# Shaping a nanobody against a PadR family regulator

The target was a PadR family transcriptional regulator from Virgisporangium: MQCVDATQLLKGVLDLAVLAALRHDDGYGYDILRRLRTAGLEDVGDASVYGTLRRLFQAGYLTTYVVPSDEGPHRKYYALNAAGRVHLDRSSKVWRGFVSTMDQLLDERGITA

The starting nanobody, numbered sequentially like the target, was: QVQLVESGGGLVQAGGSLRLSCAASGFLDDDYAIGWYRQAPGKEREFVAAIFWDGSYPYYADSVKGRFTISRDNAKNTVYLQMNSLKPEDTAVYYCAVGLGAVSDRESDYLYWGQGTQVTVSS

Predicted starting complex, target first:
């Protein structure tokens, strides 16, 4: 079961995965890492998640805030903003089209249909 | 893969001071946090202090407030724990740990741990 390195496939979709992980609930970095792993992306690492969060934040798709701002344990949360939600919707549609194309190419019966 | 190396432990008399360092061998960004924990023989590991890698939001256990200071300097790969007014009950192995996105007193929020440095406070 080690024929394909899932790490390379993940690099192509990690932006979409992180956006999807934030769709319903804000999260701090480790929280997001755990959501991705629980969803089945068990090889995703903390550096990849943080790099993706930084990239999406710099692109204007995320906001961040710290809770609580006074004394006590602190968590640095990320949230989708309006642009981020639009980007998630568009990227999801592109992904579904891509999946459909790849399913046809990988289906030995479907390529000639 | 971040590796953490603690240094600065040693033997000190009660009332004395030590400064511990936690050096990271990999890339850490501002969203990472460094925490210090300690474990005395026969006891559970306990939280000491934590801070974000950018130096923001220092947080302390009640037992060390006012005596210990956690800080980050412009050399971005190291976090310090300045320990003043040391007491025999501060004797322990001190571990640093790194987590992502939280300055936390919960061990489960930390991803990677150092091997520890011994602090011994004689009466």
């Amino acid at each position: 079961m080690q024929c394909v390195d899932a790490t390379q496939l993940l690099k192509g979709v990690l932006d979409l995965a992180v956006l999807a992980a934030l769709r319903h609930d804000d999260g701090y970095g480790y929280d997001i890492l755990r959501r991705l792993r629980t969803a089945g992306l068990e090889d995703v690492g903390d550096a990849s998640v943080y790099g993706t969060l930084r990239r999406l934040f710099q692109a204007g798709y995320l906001t961040t805030y710290v809770v609580p701002s006074d004394e006590g344990p602190h968590r640095k949360y990320y949230a989708l903003n309006a642009a981020g939600r639009v980007h998630l919707d568009r990227s999801s549609k592109v992904w579904r089209g891509f999946v459909s194309t790849m399913d046809q190419l990988l289906d030995e019966r479907g390529i000639t249909a | 893969q971040v590796q953490l190396v603690e240094s600065g432990g040693g033997l000190v008399q009660a009332g004395g001071s030590l400064r511990l360092s936690c050096a990271a061998s990999g890339f850490l960004d501002d969203d990472y946090a460094i925490g210090w924990y300690r474990q005395a023989p026969g006891k559970e590991r306990e939280f000491v202090a934590a801070i974000f890698w950018d130096g923001s939001y220092p947080y302390y256990a009640d037992s060390v407030k006012g005596r210990f200071t956690i800080s980050r300097d412009n050399a971005k790969n190291t976090v310090y724990l300045q320990m003043n007014s040391l007491k025999p009950e501060d004797t322990a192995v001190y571990y640093c740990a790194v987590g992502l996105g939280a300055v936390s007193d919960r061990e489960s929020d930390y991803l990677y741990w150092g091997q520890g440095t011994q602090v011994t406070v004689s009466s």

All structures and binding effects described here were computed, not measured in a laboratory.

## Around target Y50

The first candidate combined F27I in the binder's CDR1 with L100R in CDR3. F27 had no steady target contact, while L100 lay against target G29 and Y50 and shared a backbone hydrogen bond with target Y30. The predicted consequence for complex formation was a large loss. No reliable complex emerged, possibly because arginine brought charge into a snug site, though F27I may have contributed.

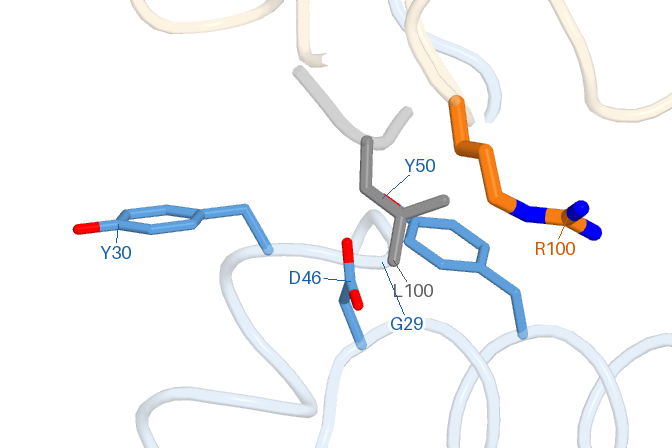
L100R near target G29, Y30, D46 and Y50, with the old side chain gray, the new orange and target residues blue. Here and below, any dashes link polar atoms that lie close in one sampled model; some don't hold up in repeat predictions, and the text doesn't count them.

Next, L100D accompanied Y59W in CDR2, where the tyrosine had rested on target G72 and P73. Predicted affinity turned out far lower. The binder could not be placed with confidence; burying charge at position 100 was again a plausible, but not isolated, cause.

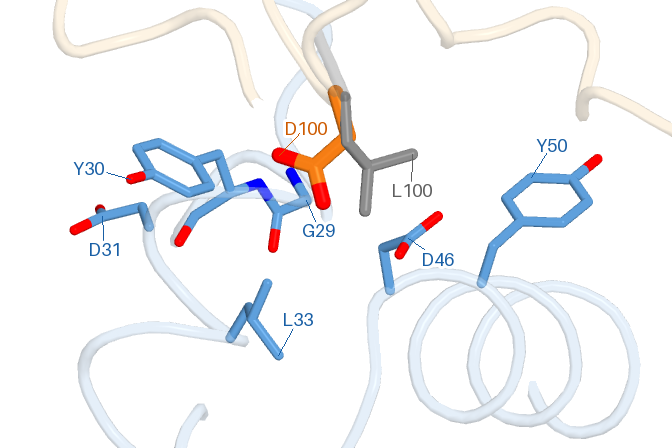
L100D, overlaid on the earlier pose, near target G29, Y30, D31, L33, D46 and Y50.

Y32K replaced a CDR1 tyrosine that hydrogen-bonded to target D46 and leaned on target Y50. Carrying it, the binder was expected to attach much less firmly. Its binding geometry became uncertain, suggesting that a positive charge near the aspartate could not replace the ring and hydroxyl.

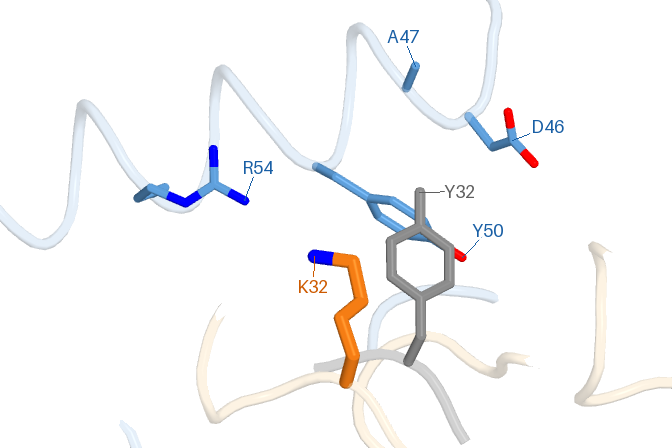
Y32K near target D46, A47, Y50 and R54.

L100M changed only the leucine beside target G29 and Y50. The prediction was enhanced binding, and this candidate became the incumbent. Methionine kept the backbone bond and nestled among target G29, Y30, L33, D46, V49 and Y50. Binder Y32 also gained packing against target D46, and the backbone of binder G101 bonded to target Y50. The flexible, unbranched side chain probably filled this hollow more completely.

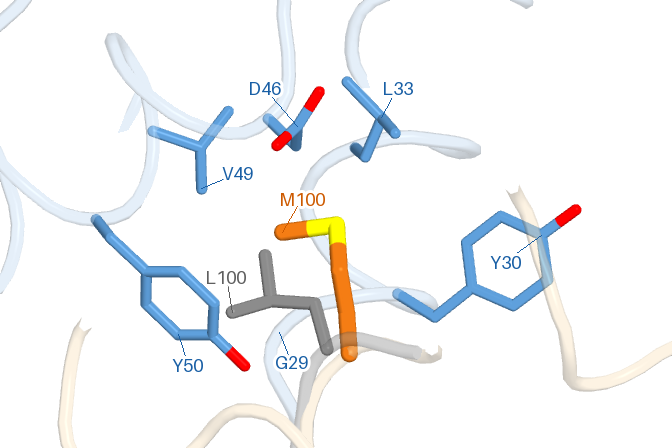
L100M among target G29, Y30, L33, D46, V49 and Y50.

## The target's H74 loop and the interface rim

Y57L in CDR2 came with R106S in CDR3. Y57 had touched target V66 and H74, while R106 had no steady partner. Grafting both onto the incumbent improved its modelled grip, and both were kept. L57 retained only target H74, S106 stayed free, and binder V103 gained packing on that histidine. Removing a positive charge near target R75 may have helped, but neither mutation was tested alone.

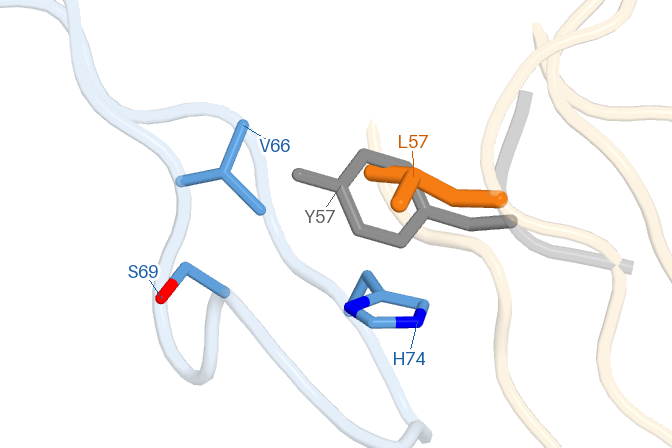
Y57L near target V66, S69 and H74.

S108Y enlarged a CDR3 serine that grazed target Y30 and R34. It made essentially no difference to predicted complex formation, so the incumbent stayed. Tyrosine merely brushed the same residues, its extra bulk apparently finding little to hold.

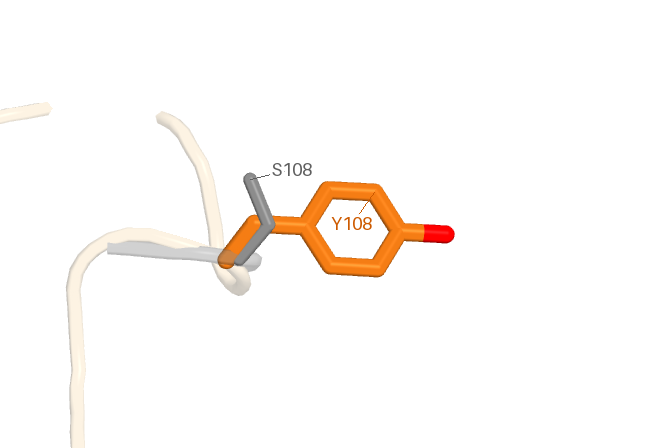
S108Y, with no target residue close enough to draw.

Y59F removed the hydroxyl from the ring on target G72 and P73, while A102L enlarged a CDR3 alanine against target Y28 and R75. Computed affinity came out far lower. No dependable arrangement was found; leucine may have crowded the site, or the hydroxyl may have mattered.

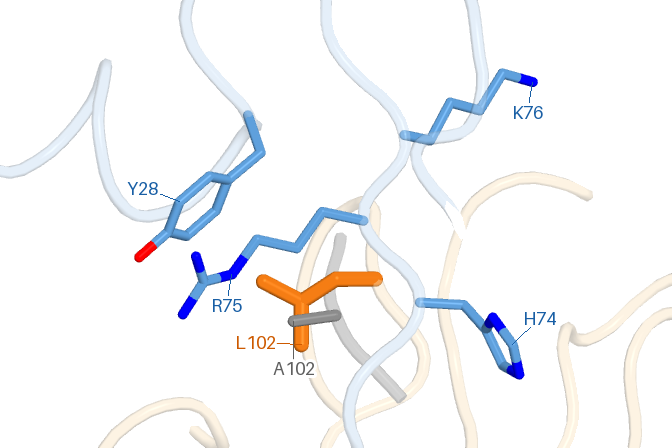
A102L near target Y28, H74, R75 and K76.

Y32L and L57F altered the tyrosine on target D46 and Y50 and the leucine on target H74. With both, the binder was predicted to attach much less firmly. Its placement was unresolved, and the earlier Y32K result made losing the tyrosine the likelier cause.

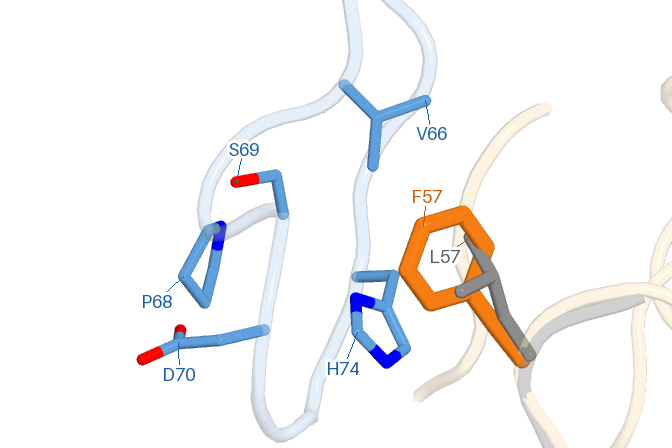
L57F, overlaid on the earlier pose, near target V66, P68, S69, D70 and H74.

## Along CDR3 and its neighbours

D30N changed a CDR1 residue without steady contacts, and G101L replaced the CDR3 glycine whose backbone bonded to target Y50 and K76. The prediction was sharply reduced binding. No trustworthy complex formed, perhaps because such a close backbone approach left little room for a side chain.

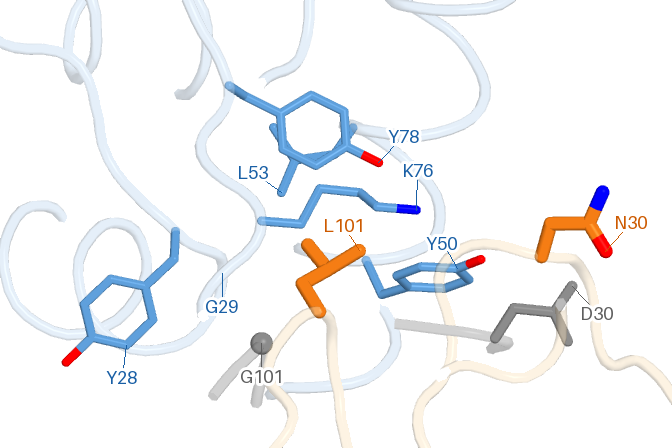
G101L and D30N near target Y28, G29, Y50, L53, K76 and Y78.

D29N in CDR1 was paired with Y112L in CDR3. D29 had touched target Y50 and formed a salt bridge with target R54; Y112 had pressed against target D46 and hydrogen-bonded to it. Adding the pair greatly loosened the incumbent's predicted grip. N29 still touched target Y50 but lost the bridge, and L112 had no lasting contact. Either missing polar interaction could explain the decline.

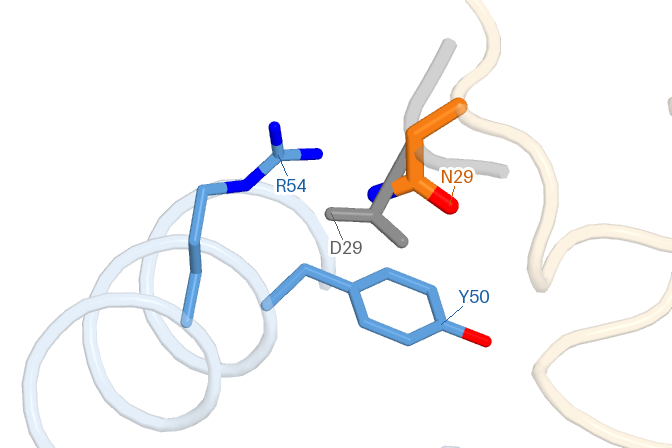
D29N near target Y50 and R54.

F27E replaced a ring that skimmed target R54, while V103T changed a CDR3 valine held to target H74 by packing and a backbone hydrogen bond. The predicted effect on complex formation was a gain, making this the incumbent. T103 kept the backbone bond and traded packing for another hydrogen bond to the backbone of target H74. E27 had no steady partner, and binder D109 lost its links to target Y28 and R75. Threonine's hydroxyl offered a plausible explanation, although F27E could share the credit.

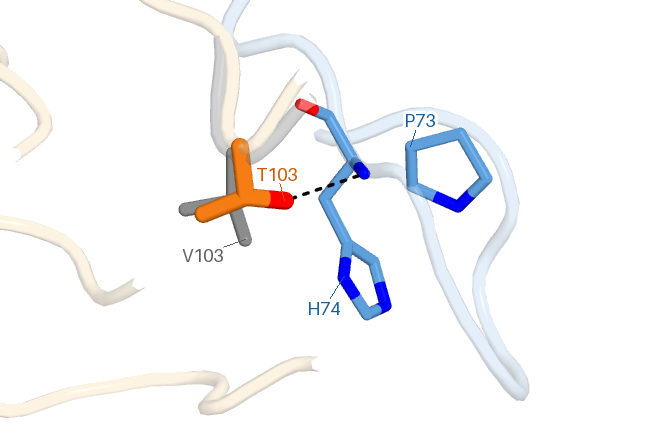
V103T near target P73 and H74.

L111D replaced a CDR3 leucine lying against target Y30 and D46. Predicted affinity proved far lower. No convincing bound structure emerged; aspartate probably sacrificed nonpolar packing while repelling target D46.

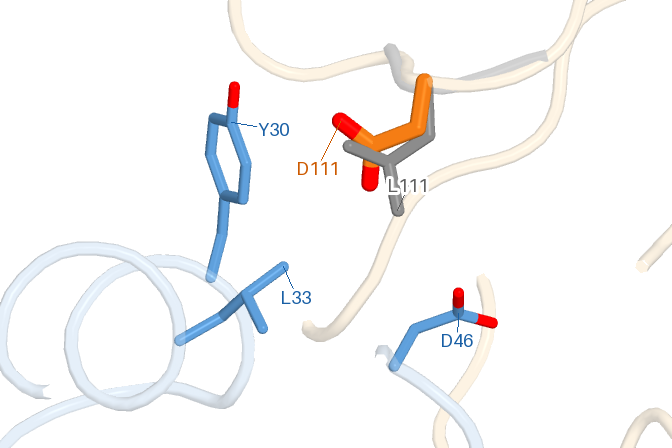
L111D, overlaid on the earlier pose, near target Y30, L33 and D46.

Y32G removed the side chain on target D46 and Y50, alongside Y59F at target G72 and P73. So altered, the binder was expected to hold far less firmly. It had no well-defined placement, consistent with a need for Y32, though Y59F remained a suspect.

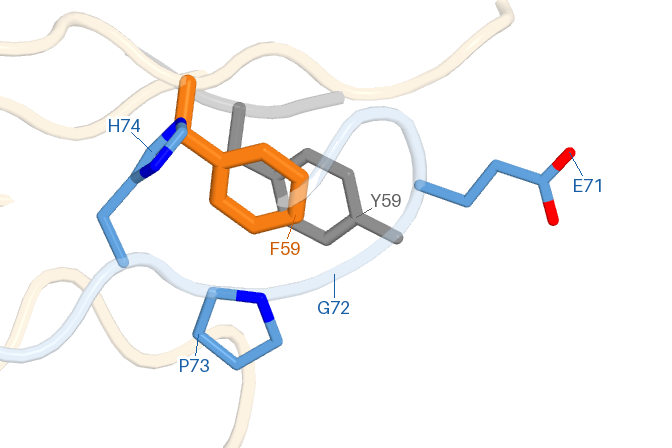
Y59F near target E71, G72, P73 and H74.

D29Y replaced the salt-bridge partner of target R54, and G101N the glycine bonded to target Y50 and K76. The computed verdict was much weaker binding. Y29 lay against target Y50 and R54 without the bridge. N101 touched target Y28 and G29, bonded to the latter's backbone and kept its bond to target K76, but not to target Y50. Binder M100 lost its backbone bond to target Y30 and its contact with target L33, while binder Y32 lost packing on target D46. The new contacts apparently came at the expense of better ones.

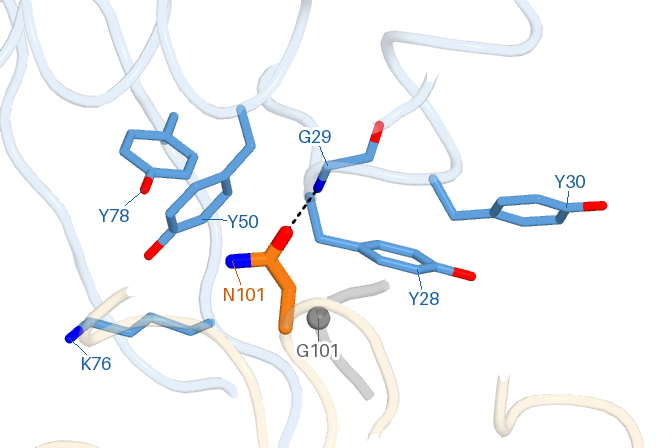
G101N near target Y28, G29, Y30, Y50, K76 and Y78.

G101L revisited that glycine, together with L111Q at the leucine on target Y30 and D46. Grafting them onto the incumbent severely loosened its modelled grip. The contacts could not be established, but crowding at position 101 and lost nonpolar packing at 111 were both plausible.

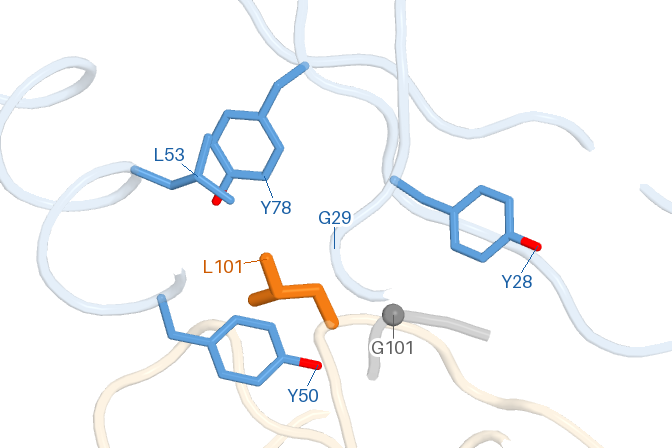
G101L near target Y28, G29, Y50, L53 and Y78.

## CDR1 against target Y50, R54 and K76

D29S and Y32L changed the aspartate paired with target R54 and the tyrosine on target D46 and Y50. The predicted result was a large loss in complex formation. No reliable geometry remained, perhaps because serine lacked the charge and leucine the ring and hydroxyl.

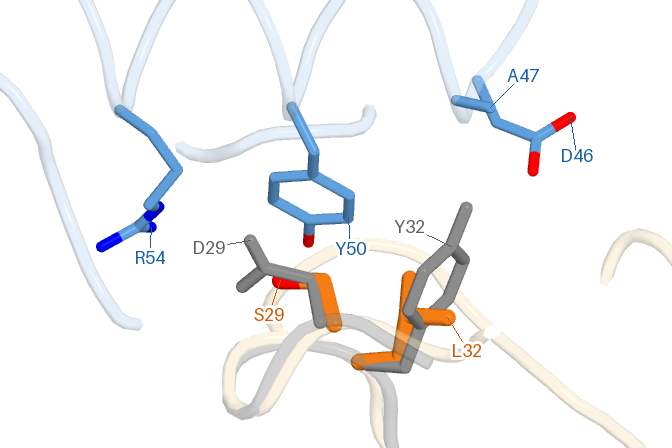
Y32L and D29S, overlaid on the earlier pose, near target D46, A47, Y50 and R54.

D31W came with Y59N. Binder D31 had formed salt bridges with target R54 and K76, hydrogen-bonded to target Y50 and Y78, and rested against target Y50 and K76; Y59 had covered target G72 and P73. Computed affinity turned out far lower. The complex was left uncertain, plausibly through loss of the aspartate's polar network, the tyrosine's packing, or both.

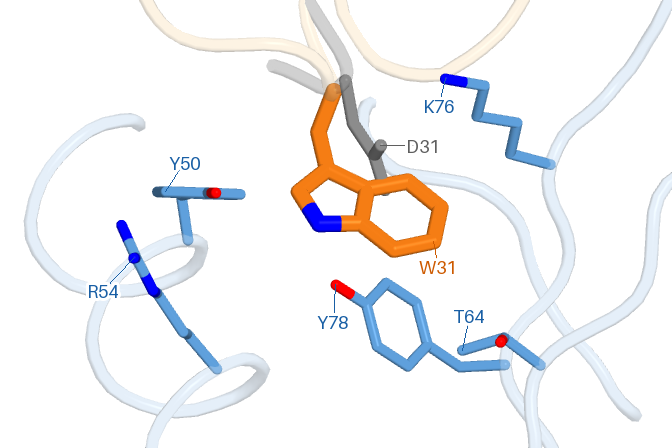
D31W near target Y50, R54, T64, K76 and Y78.

D30W replaced an aspartate in only glancing contact with target K76. Carrying it, the binder was predicted to attach much less firmly. Tryptophan settled against that lysine, while binder D31 gained packing on target Y78 but lost its salt bridge to target K76. The added bulk probably disturbed a neighbour's more valuable interaction.

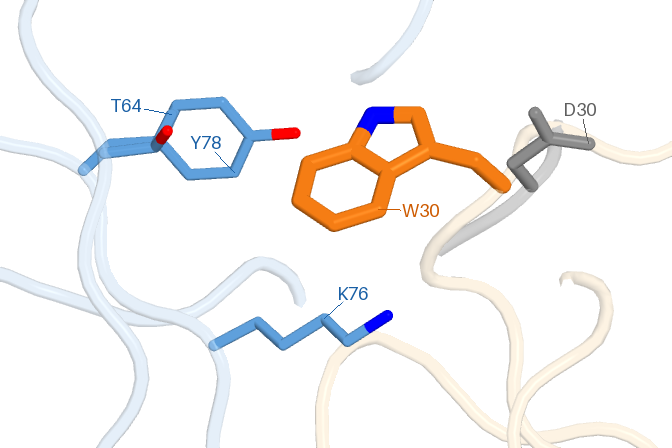
D30W near target T64, K76 and Y78.

Y32F removed the hydroxyl from the tyrosine bonded to target D46, and S108V changed a serine whose backbone now bonded to target Y30. The prediction was greatly reduced binding. No credible binding mode emerged, hinting that the ring alone was insufficient, although branched valine might also have distorted CDR3.

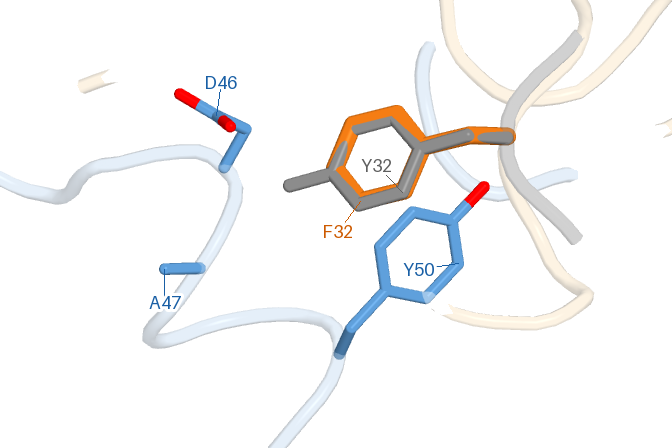
Y32F, overlaid on the earlier pose, near target D46, A47 and Y50.

## The whole interface

The best design carried F27E, Y57L, L100M, V103T and R106S. It had a confidently modelled interface and was predicted to bind far better than the start.

Its sequence was: QVQLVESGGGLVQAGGSLRLSCAASGELDDDYAIGWYRQAPGKEREFVAAIFWDGSLPYYADSVKGRFTISRDNAKNTVYLQMNSLKPEDTAVYYCAVGMGATSDSESDYLYWGQGTQVTVSS

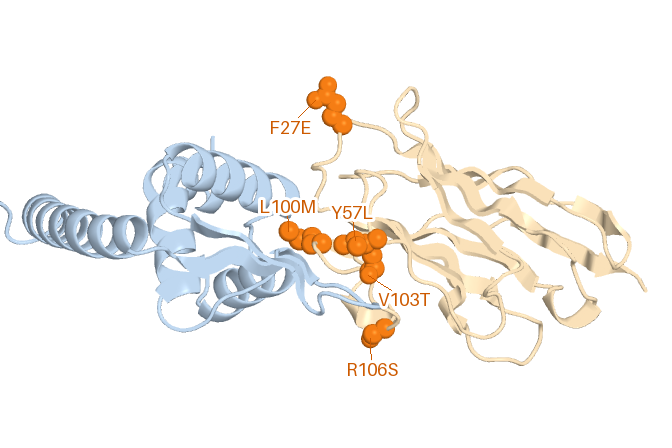
The final complex, with the target pale blue, the binder pale orange and mutated side chains as orange spheres.

The predictions favored a flexible, nonpolar methionine at binder position 100, reaching between target Y30 and Y50. Beside target D46, they preferred tyrosine to lysine at binder position 32 and leucine to aspartate at 111. They also disfavored bulky tryptophan at 30, despite its added contact. Single mutations supported each of these lessons.

Paired mutations gave less certain guidance. They pointed toward keeping acidic D29 and D31 facing the target's basic R54 and K76 patch, small G101 and A102 where CDR3 approached closely, Y59 on the target's loop, and Y112 bonded to target D46. Leucine at 57 and threonine at 103 appeared to suit target H74. Overall, the predictions favored avoiding charge at binder positions 100 and 111, bulk at 101 and 102, and any new packing that cost an established salt bridge or backbone hydrogen bond at the heart of the interface.